# Editing a nanobody against a WYL domain-containing protein

The target, a WYL domain-containing protein from Lachnospiraceae: MGNTINLGRMISCEKYNGTLSLEKDNLLRPRKVIFELVDKRNALERVLLHFAHFEKHVKKLDDLHYLITIFYDKEDETEMLIRILSFGPMIKVTAPKHFVGLIKKRLIEQKSCGL

The starting nanobody (both chains are numbered sequentially): QVQLVESGGGLVQAGDSLRLACAASGISISDYNMGWFRQAPGKEREYIARIYAVSGDTYYADSVKGRYTISRDNAKNTAYLQMNSLKPEDTANYYCAAAGEDGPVSDNSPPLYWGQGTQVTVSS

In silico complex, binder last:
């Protein structure tokens, strides 16, 4: 049915007067995090397992290093952050700025608590 | 257009230091991961170092780790490679490179832009 192109897209609203902020919300893309991974202690396999249900792009850099992009929904961001931190020094988040900031904030809070 | 122009190469003695510069135009290097490669005569191009635009993290090939330092000065739109304790084996044409946020500068992930190279010759 032609009208089902979509009310998800309907934030873009062909009916009328729906072209403003609703269209922008409907066009929001999933978030992403980009990190370098050192594949020690099976870290690559563990990352692929821990993020199995997420769209991922994996680029091999050398024998031990990979650059990985993971796409996620905004609602999953805290879980993403926790999972990434659990890999310790084997993951270094390189982008985007928002996520790098989240990592730095958690590390500062952890240092302030003496942990 | 985008240009990366290397400078600072030359002839030096084993044990010397050199600093290479990579001046960029047409892009702001603050948005790009930057790196250095080298190619000795008759050999394949070799990745040397990379620096990530957002995090600032640096990585080095084992052959140069501890002797080379990559850095950037966003205000001058220039990346640098400080090379210490040079050896004859470091003799090569050195190339600056730039890649997007999701593309590291590495042998297996080719960069978007290349410089023309600057020759470094280390005599014994």
């Amino acid at each position: 049915m032609g009208n089902t192109i979509n009310l998800g897209r309907m934030i873009s609203c062909e009916k009328y007067n729906g072209t403003l902020s609703l269209e922008k919300d409907n066009l929001l893309r999933p978030r992403k995090v980009i990190f370098e991974l050192v594949d020690k202690r099976n870290a690559l396999e563990r990352v692929l397992l821990h993020f199995a249900h997420f769209e991922k792009h994996v680029k091999k850099l050398d024998d031990l290093h990979y650059l990985i992009t993971i796409f996620y929904d905004k609602e999953d961001e805290t879980e993403m952050l926790i999972r990434i931190l659990s890999f310790g020094p084997m993951i270094k988040v390189t982008a985007p700025k928002h996520f790098v900031g989240l990592i730095k904030k958690r590390l500062i809070e952890q240092k302030s608590c003496g942990l | 257009q985008v240009q990366l122009v290397e400078s600072g190469g030359g002839l030096v003695q084993a044990g010397d230091s050199l600093r290479l510069a990579c001046a960029a135009s047409g892009i702001s290097i603050s948005d790009y991961n930057m790196g250095w490669f080298r190619q000795a005569p008759g050999k394949e191009r070799e990745y040397i170092a990379r620096i990530y635009a957002v995090s600032g993290d640096t990585y080095y090939a084992d052959s140069v780790k501890g002797r080379y330092t990559i850095s950037r000065d966003n205000a001058k739109n220039t990346a640098y490679l400080q090379m210490n304790s040079l050896k004859p084996e470091d003799t090569a044409n050195y190339y600056c490179a730039a890649a997007g946020e999701d593309g590291p500068v590495s042998d297996n992930s080719p960069p978007l832009y290349w410089g023309q190279g600057t020759q470094v010759t280390v005599s014994s």

All structures and changes in binding here are computed predictions, not measurements.

## Round 1: S55P + E101Q

What do S55P in CDR2 and E101Q in CDR3 do? Predicted binding is sharply reduced, and no reliable pose emerges. Proline may disturb the backbone hydrogen bond from S55 to target T94, while neutral glutamine cannot keep E101's salt bridge with target K32.

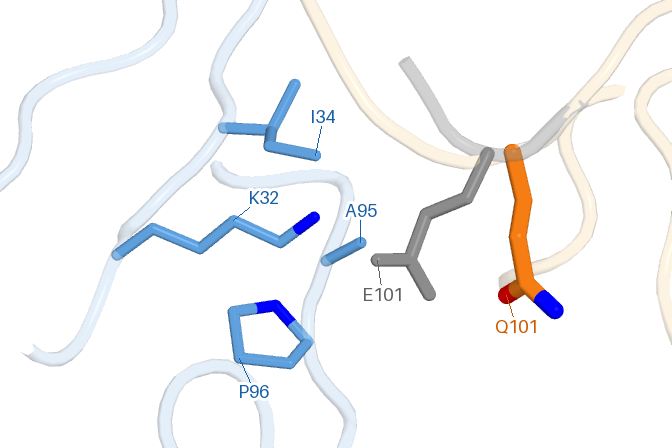
E101Q overlaid on the earlier pose, with the old side chain gray, the new one orange, and target K32, I34, A95 and P96 blue. Here and below, any dashes link polar atoms that lie close in one sampled model; the text goes by what most predictions agree on, which may be fewer bonds.

## Round 2: D102V + S109N

How does the CDR3 pair D102V + S109N fare? It underperforms badly in silico. D102 had a backbone hydrogen bond to target K59, which S109 only grazed. The variant cannot be placed with confidence, so the cause stays open.

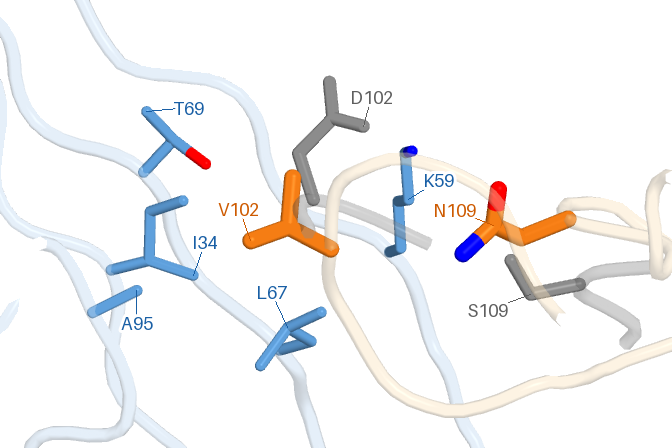
D102V + S109N overlaid on the earlier pose, near target I34, K59 and L67.

## Round 3: P104V + S109N

What if S109N comes with P104V, also in CDR3? Predicted binding is improved, making this the running best. V104 keeps proline's contact with target L61, though it loosens from L67. N109 hydrogen-bonds to the backbone of target K60, and binder N108 settles against L61. Asparagine's longer reach may help, and D102V now looks the likelier problem in round 2.

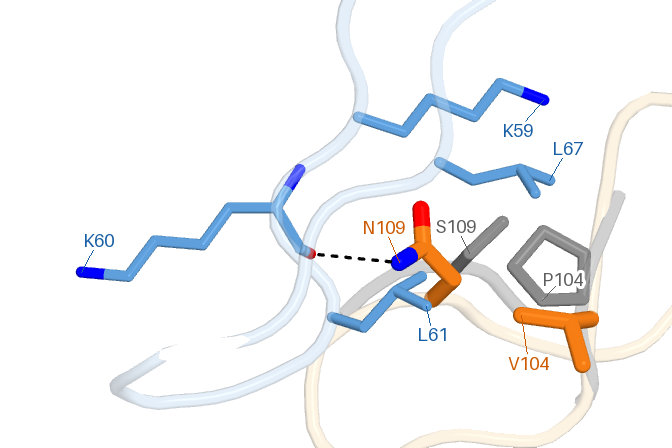
P104V + S109N with target K59, K60, L61 and L67.

## Round 4: G103L + N108T

Does CDR3 benefit from G103L + N108T? No, this is a much poorer predicted binder. T108 loses asparagine's packing and hydrogen bond with target L61, and binder N109 lets go of target K60. L103, like glycine, merely brushes target K59, so its bulk seems to offer little in return.

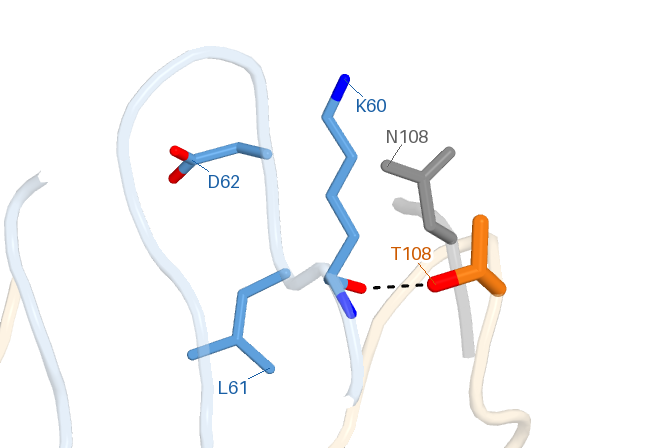
N108T beside target K60, L61 and D62.

## Round 5: R50K + N108Q

What about two conservative edits, R50K in CDR2 and N108Q in CDR3? They greatly reduce predicted binding. K50 preserves the salt bridge to target E36, but Q108 loses the hydrogen bond and close fit with target L61. An extra methylene may misplace the amide, though the lysine could also contribute.

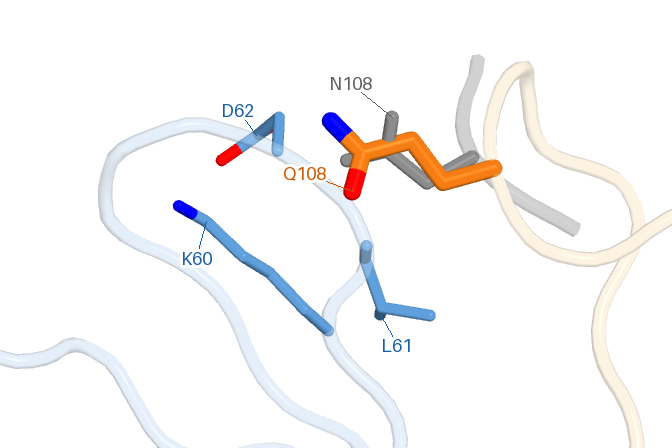
N108Q beside target K60, L61 and D62.

## Round 6: Y59H + S106F

How do Y59H in CDR2 and S106F in CDR3 compare with the running best? They underperform heavily in silico, leaving no dependable pose. Y59 had rested against target E36 and H65, and S106 against target L61. Histidine may cover its patch less well, or phenylalanine may be too large for serine's place.

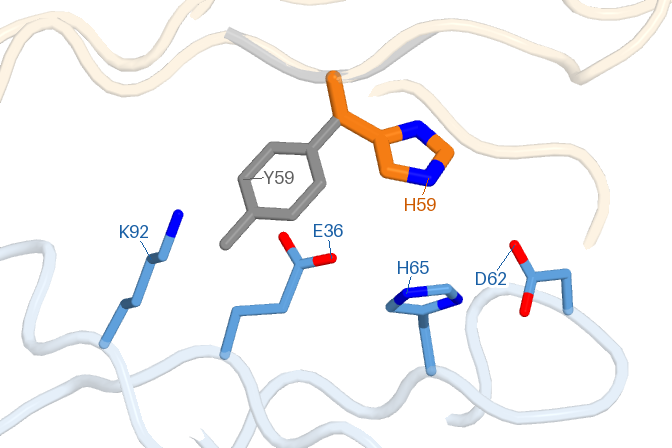
Y59H overlaid on the earlier pose, near target E36, D62, H65 and K92.

## Round 7: D57Y + G103D

What follows from D57Y in CDR2 and G103D in CDR3? The result is a better predicted binder, and both edits carry forward. Both positions had only skimmed the target. Now Y57 lies against target E36 and K92, and D103 forms a salt bridge with target K59, although binder N108 eases off target L61. Either the broad ring or the new charge pair could explain the gain.

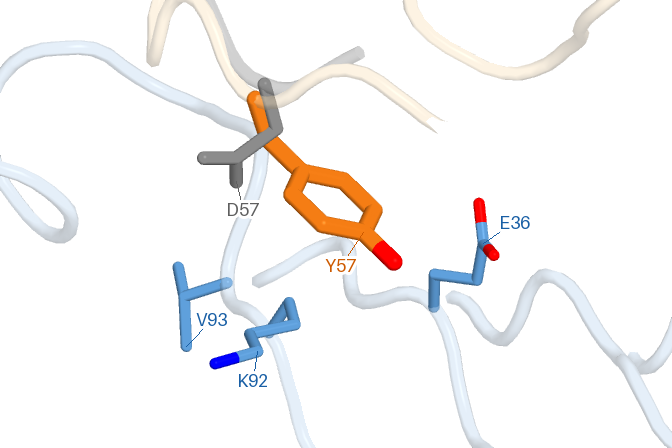
D57Y with target E36, K92 and V93.

## Round 8: N108D + Y113Q

Do N108D and Y113Q in CDR3 make a difference? Predicted binding is essentially unchanged, so the running best stays. Where N108 had become loose, D108 nestles against target K60, L61 and D62 with a backbone hydrogen bond, but nears the like-charged D63. The pose shifts and binder E101 loses target K32 and I34, perhaps cancelling the gains. Position 113 makes no lasting contact either way.

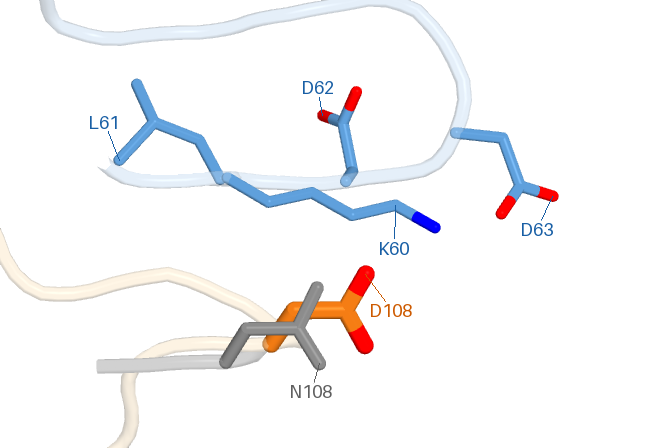
N108D with target K60, L61, D62 and D63.

## Round 9: Y57P + V104P

What happens with a proline in both CDR2 and CDR3, Y57P + V104P? Predicted binding is strongly reduced. P104 keeps valine's contacts and adds target K59. P57, however, leaves target E36 and hardly reaches K92, while binder Y59 loses target H65. Removing the tyrosine ring is the likelier cost.

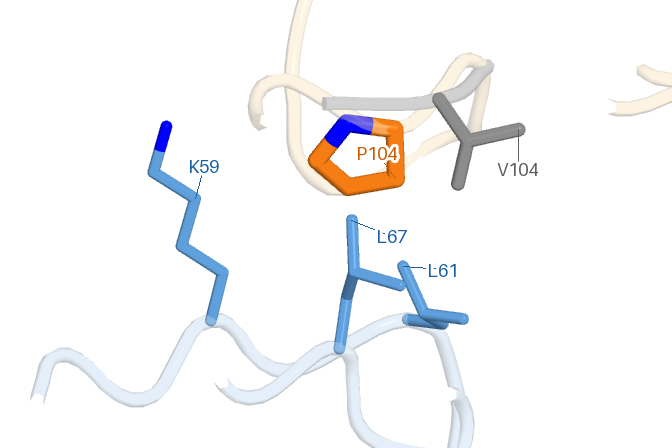
V104P with target K59, L61 and L67.

## Round 10: D103L + S106F

Does a more hydrophobic CDR3, through D103L + S106F, suit the target? It underperforms by a wide margin in silico. L103 trades the salt bridge with target K59 for contact with L67. F106 gives up serine's hydrogen bond and packing at target L61 and meets H57 instead. The pose shifts, and binder E101 and V104 lose contacts, suggesting the added bulk fits poorly.

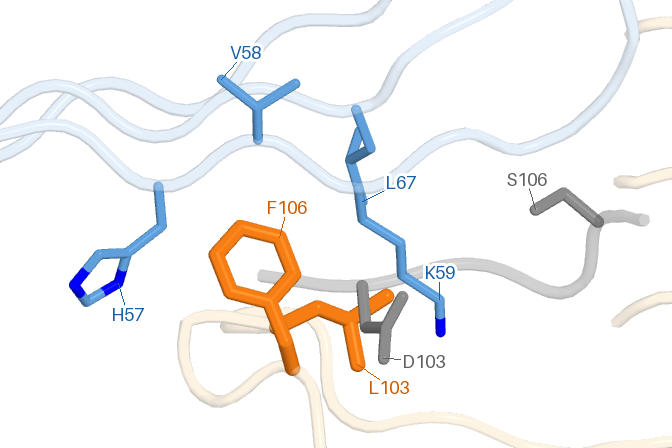
D103L + S106F near target H57, K59 and L67, with the old binder overlaid on the new pose.

## Round 11: Y57P + N108D

How do Y57P and N108D behave together? They make a far poorer predicted binder. D108 stays as loosely engaged as asparagine, and P57 again surrenders the packing on target E36 and K92, despite new hydrogen bonds to them from binder T58 and S55. Since N108D was tolerated in round 8, suspicion falls on the proline.

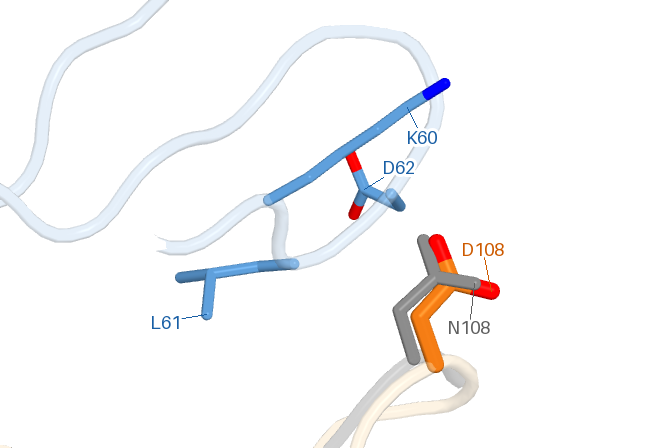
N108D near target K60, L61 and D62.

## Round 12: S55D + N108D

And if N108D is paired with S55D in CDR2? Predicted binding is steeply reduced, with no trustworthy pose. S55 had been tucked against target T94 and V100, an uncharged patch where burying a carboxylate could be costly.

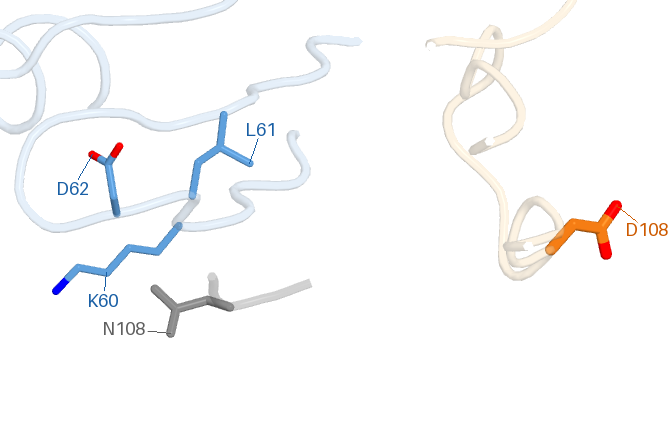
N108D overlaid on the earlier pose, near target K60, L61 and D62.

## Round 13: S55N + D103S

What do the neutral polar replacements S55N + D103S bring? The variant underperforms in silico. N55 exchanges serine's packing on target T94 and V100 for a hydrogen bond to the V93 backbone. S103 cannot keep the salt bridge to target K59, a plausible cost even though binder N109 now leans on that lysine.

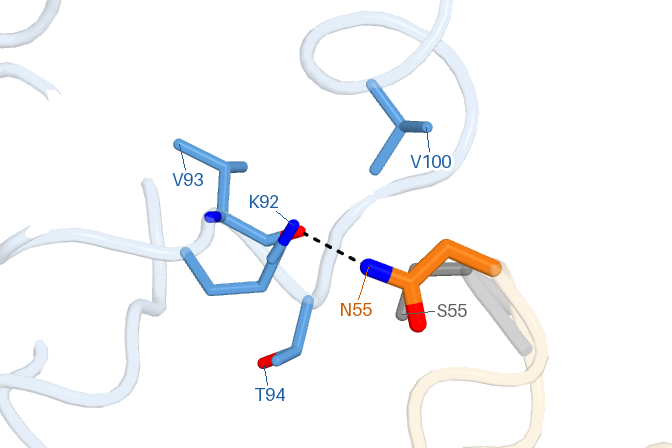
S55N with target K92, V93, T94 and V100.

## Round 14: V54L + D107K

Where do V54L in CDR2 and D107K in CDR3 lead? Predicted binding is improved, giving a new running best. V54 touched target K97 and V100, whereas L54 lies along A95, P96 and K97. Unlike the loosely held D107, K107 makes backbone hydrogen bonds with target L61 and D62 and rests on D62. Binder R50 also gains a salt bridge to D62. Removing a negative charge may let the loop approach this acidic spot.

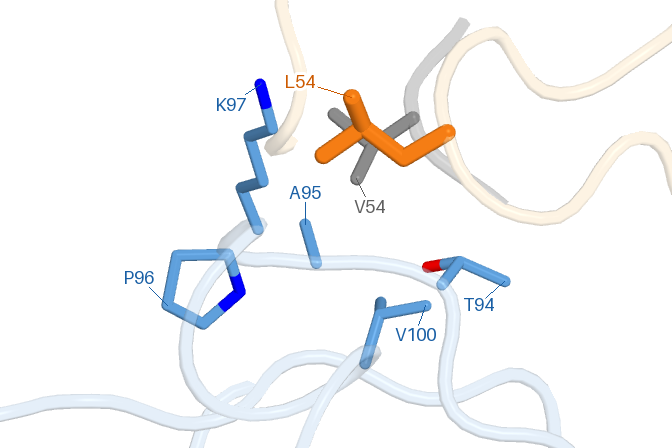
V54L with target A95, P96, K97 and V100.

## Round 15: R50Q + Y57E

Is a more negative CDR2, through R50Q + Y57E, useful? No, predicted binding is greatly reduced. E57 keeps tyrosine's contact with target K92 and adds a salt bridge there. But Q50 forfeits arginine's bridges to target E36 and D62, and binder Y52 and Y59 lose packing, which suggests that R50 anchors this region.

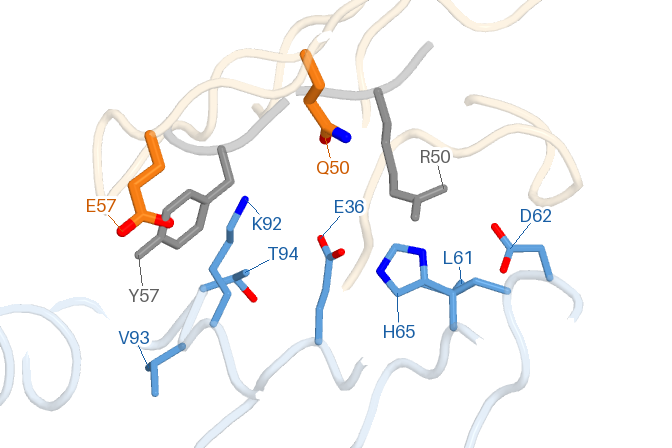
R50Q + Y57E with target E36, D62, H65 and K92.

## Round 16: L54V + S106T

What comes of reverting CDR2 with L54V while adding S106T in CDR3? This is a poorer predicted binder. V54 swaps target P96 for V100. T106 still touches target L61 but loses serine's hydrogen bond to it. Binder K107's hydrogen bonds and R50's bridge to target D62 also go, perhaps because threonine's methyl group displaces the loop.

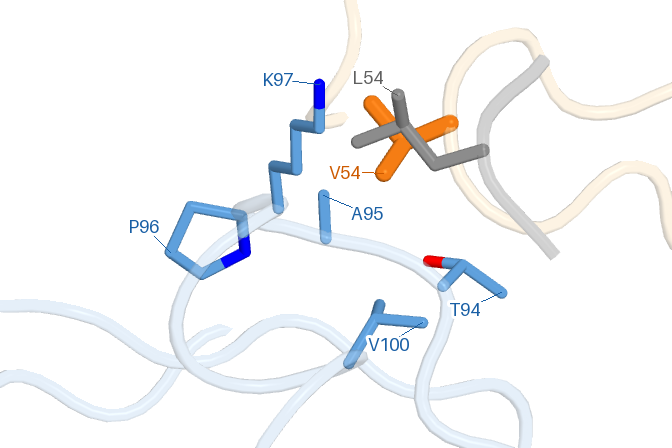
L54V with target A95, P96, K97 and V100.

## The overall best design

The round 14 design carries V54L + D57Y + G103D + P104V + D107K + S109N. It far outperforms the starting nanobody in silico, and its interface is modelled with confidence.

Its sequence: QVQLVESGGGLVQAGDSLRLACAASGISISDYNMGWFRQAPGKEREYIARIYALSGYTYYADSVKGRYTISRDNAKNTAYLQMNSLKPEDTANYYCAAAGEDDVVSKNNPPLYWGQGTQVTVSS

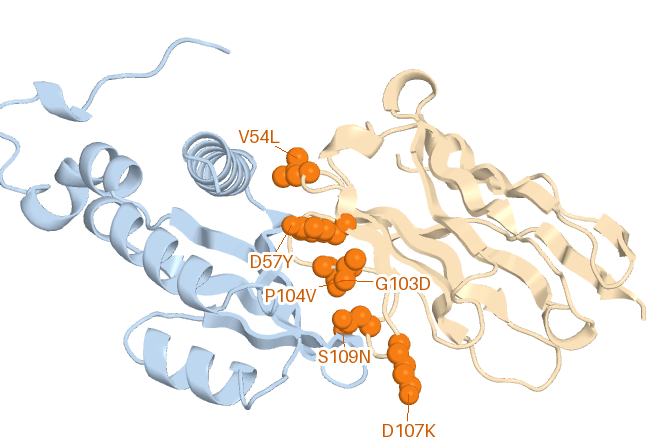
The final complex, with the target pale blue, the binder pale orange and side chains that differ from the start as orange spheres.

## What this target wants

Because the edits came in pairs, preferences at single positions are inferences.

In CDR2, the predictions favor arginine at 50, bridging target E36 and D62. Around it they favor tyrosines: Y52 on target E36, L67 and T94, Y57 on K92, and Y59 on E36 and H65. Leucine at 54 suits the target stretch from A95 to K97.

In CDR3, they favor acidic side chains at 101 and 103, facing target K32 and K59. Binder V104, S106, K107 and N108 gather around target L61 and D62 through packing and hydrogen bonds to the backbone, with N109 against K59. A small hydroxyl side chain suits 106, and no replacement tried at 108 comes out ahead of asparagine.

The predictions disfavor proline at 55 or 57, aspartate at 55, leucine at 103, extra bulk at 106, threonine or glutamine at 108, and removing the charge at 50, 101, 102 or 103. A new contact is no guarantee of better predicted binding when established ones are lost along with it.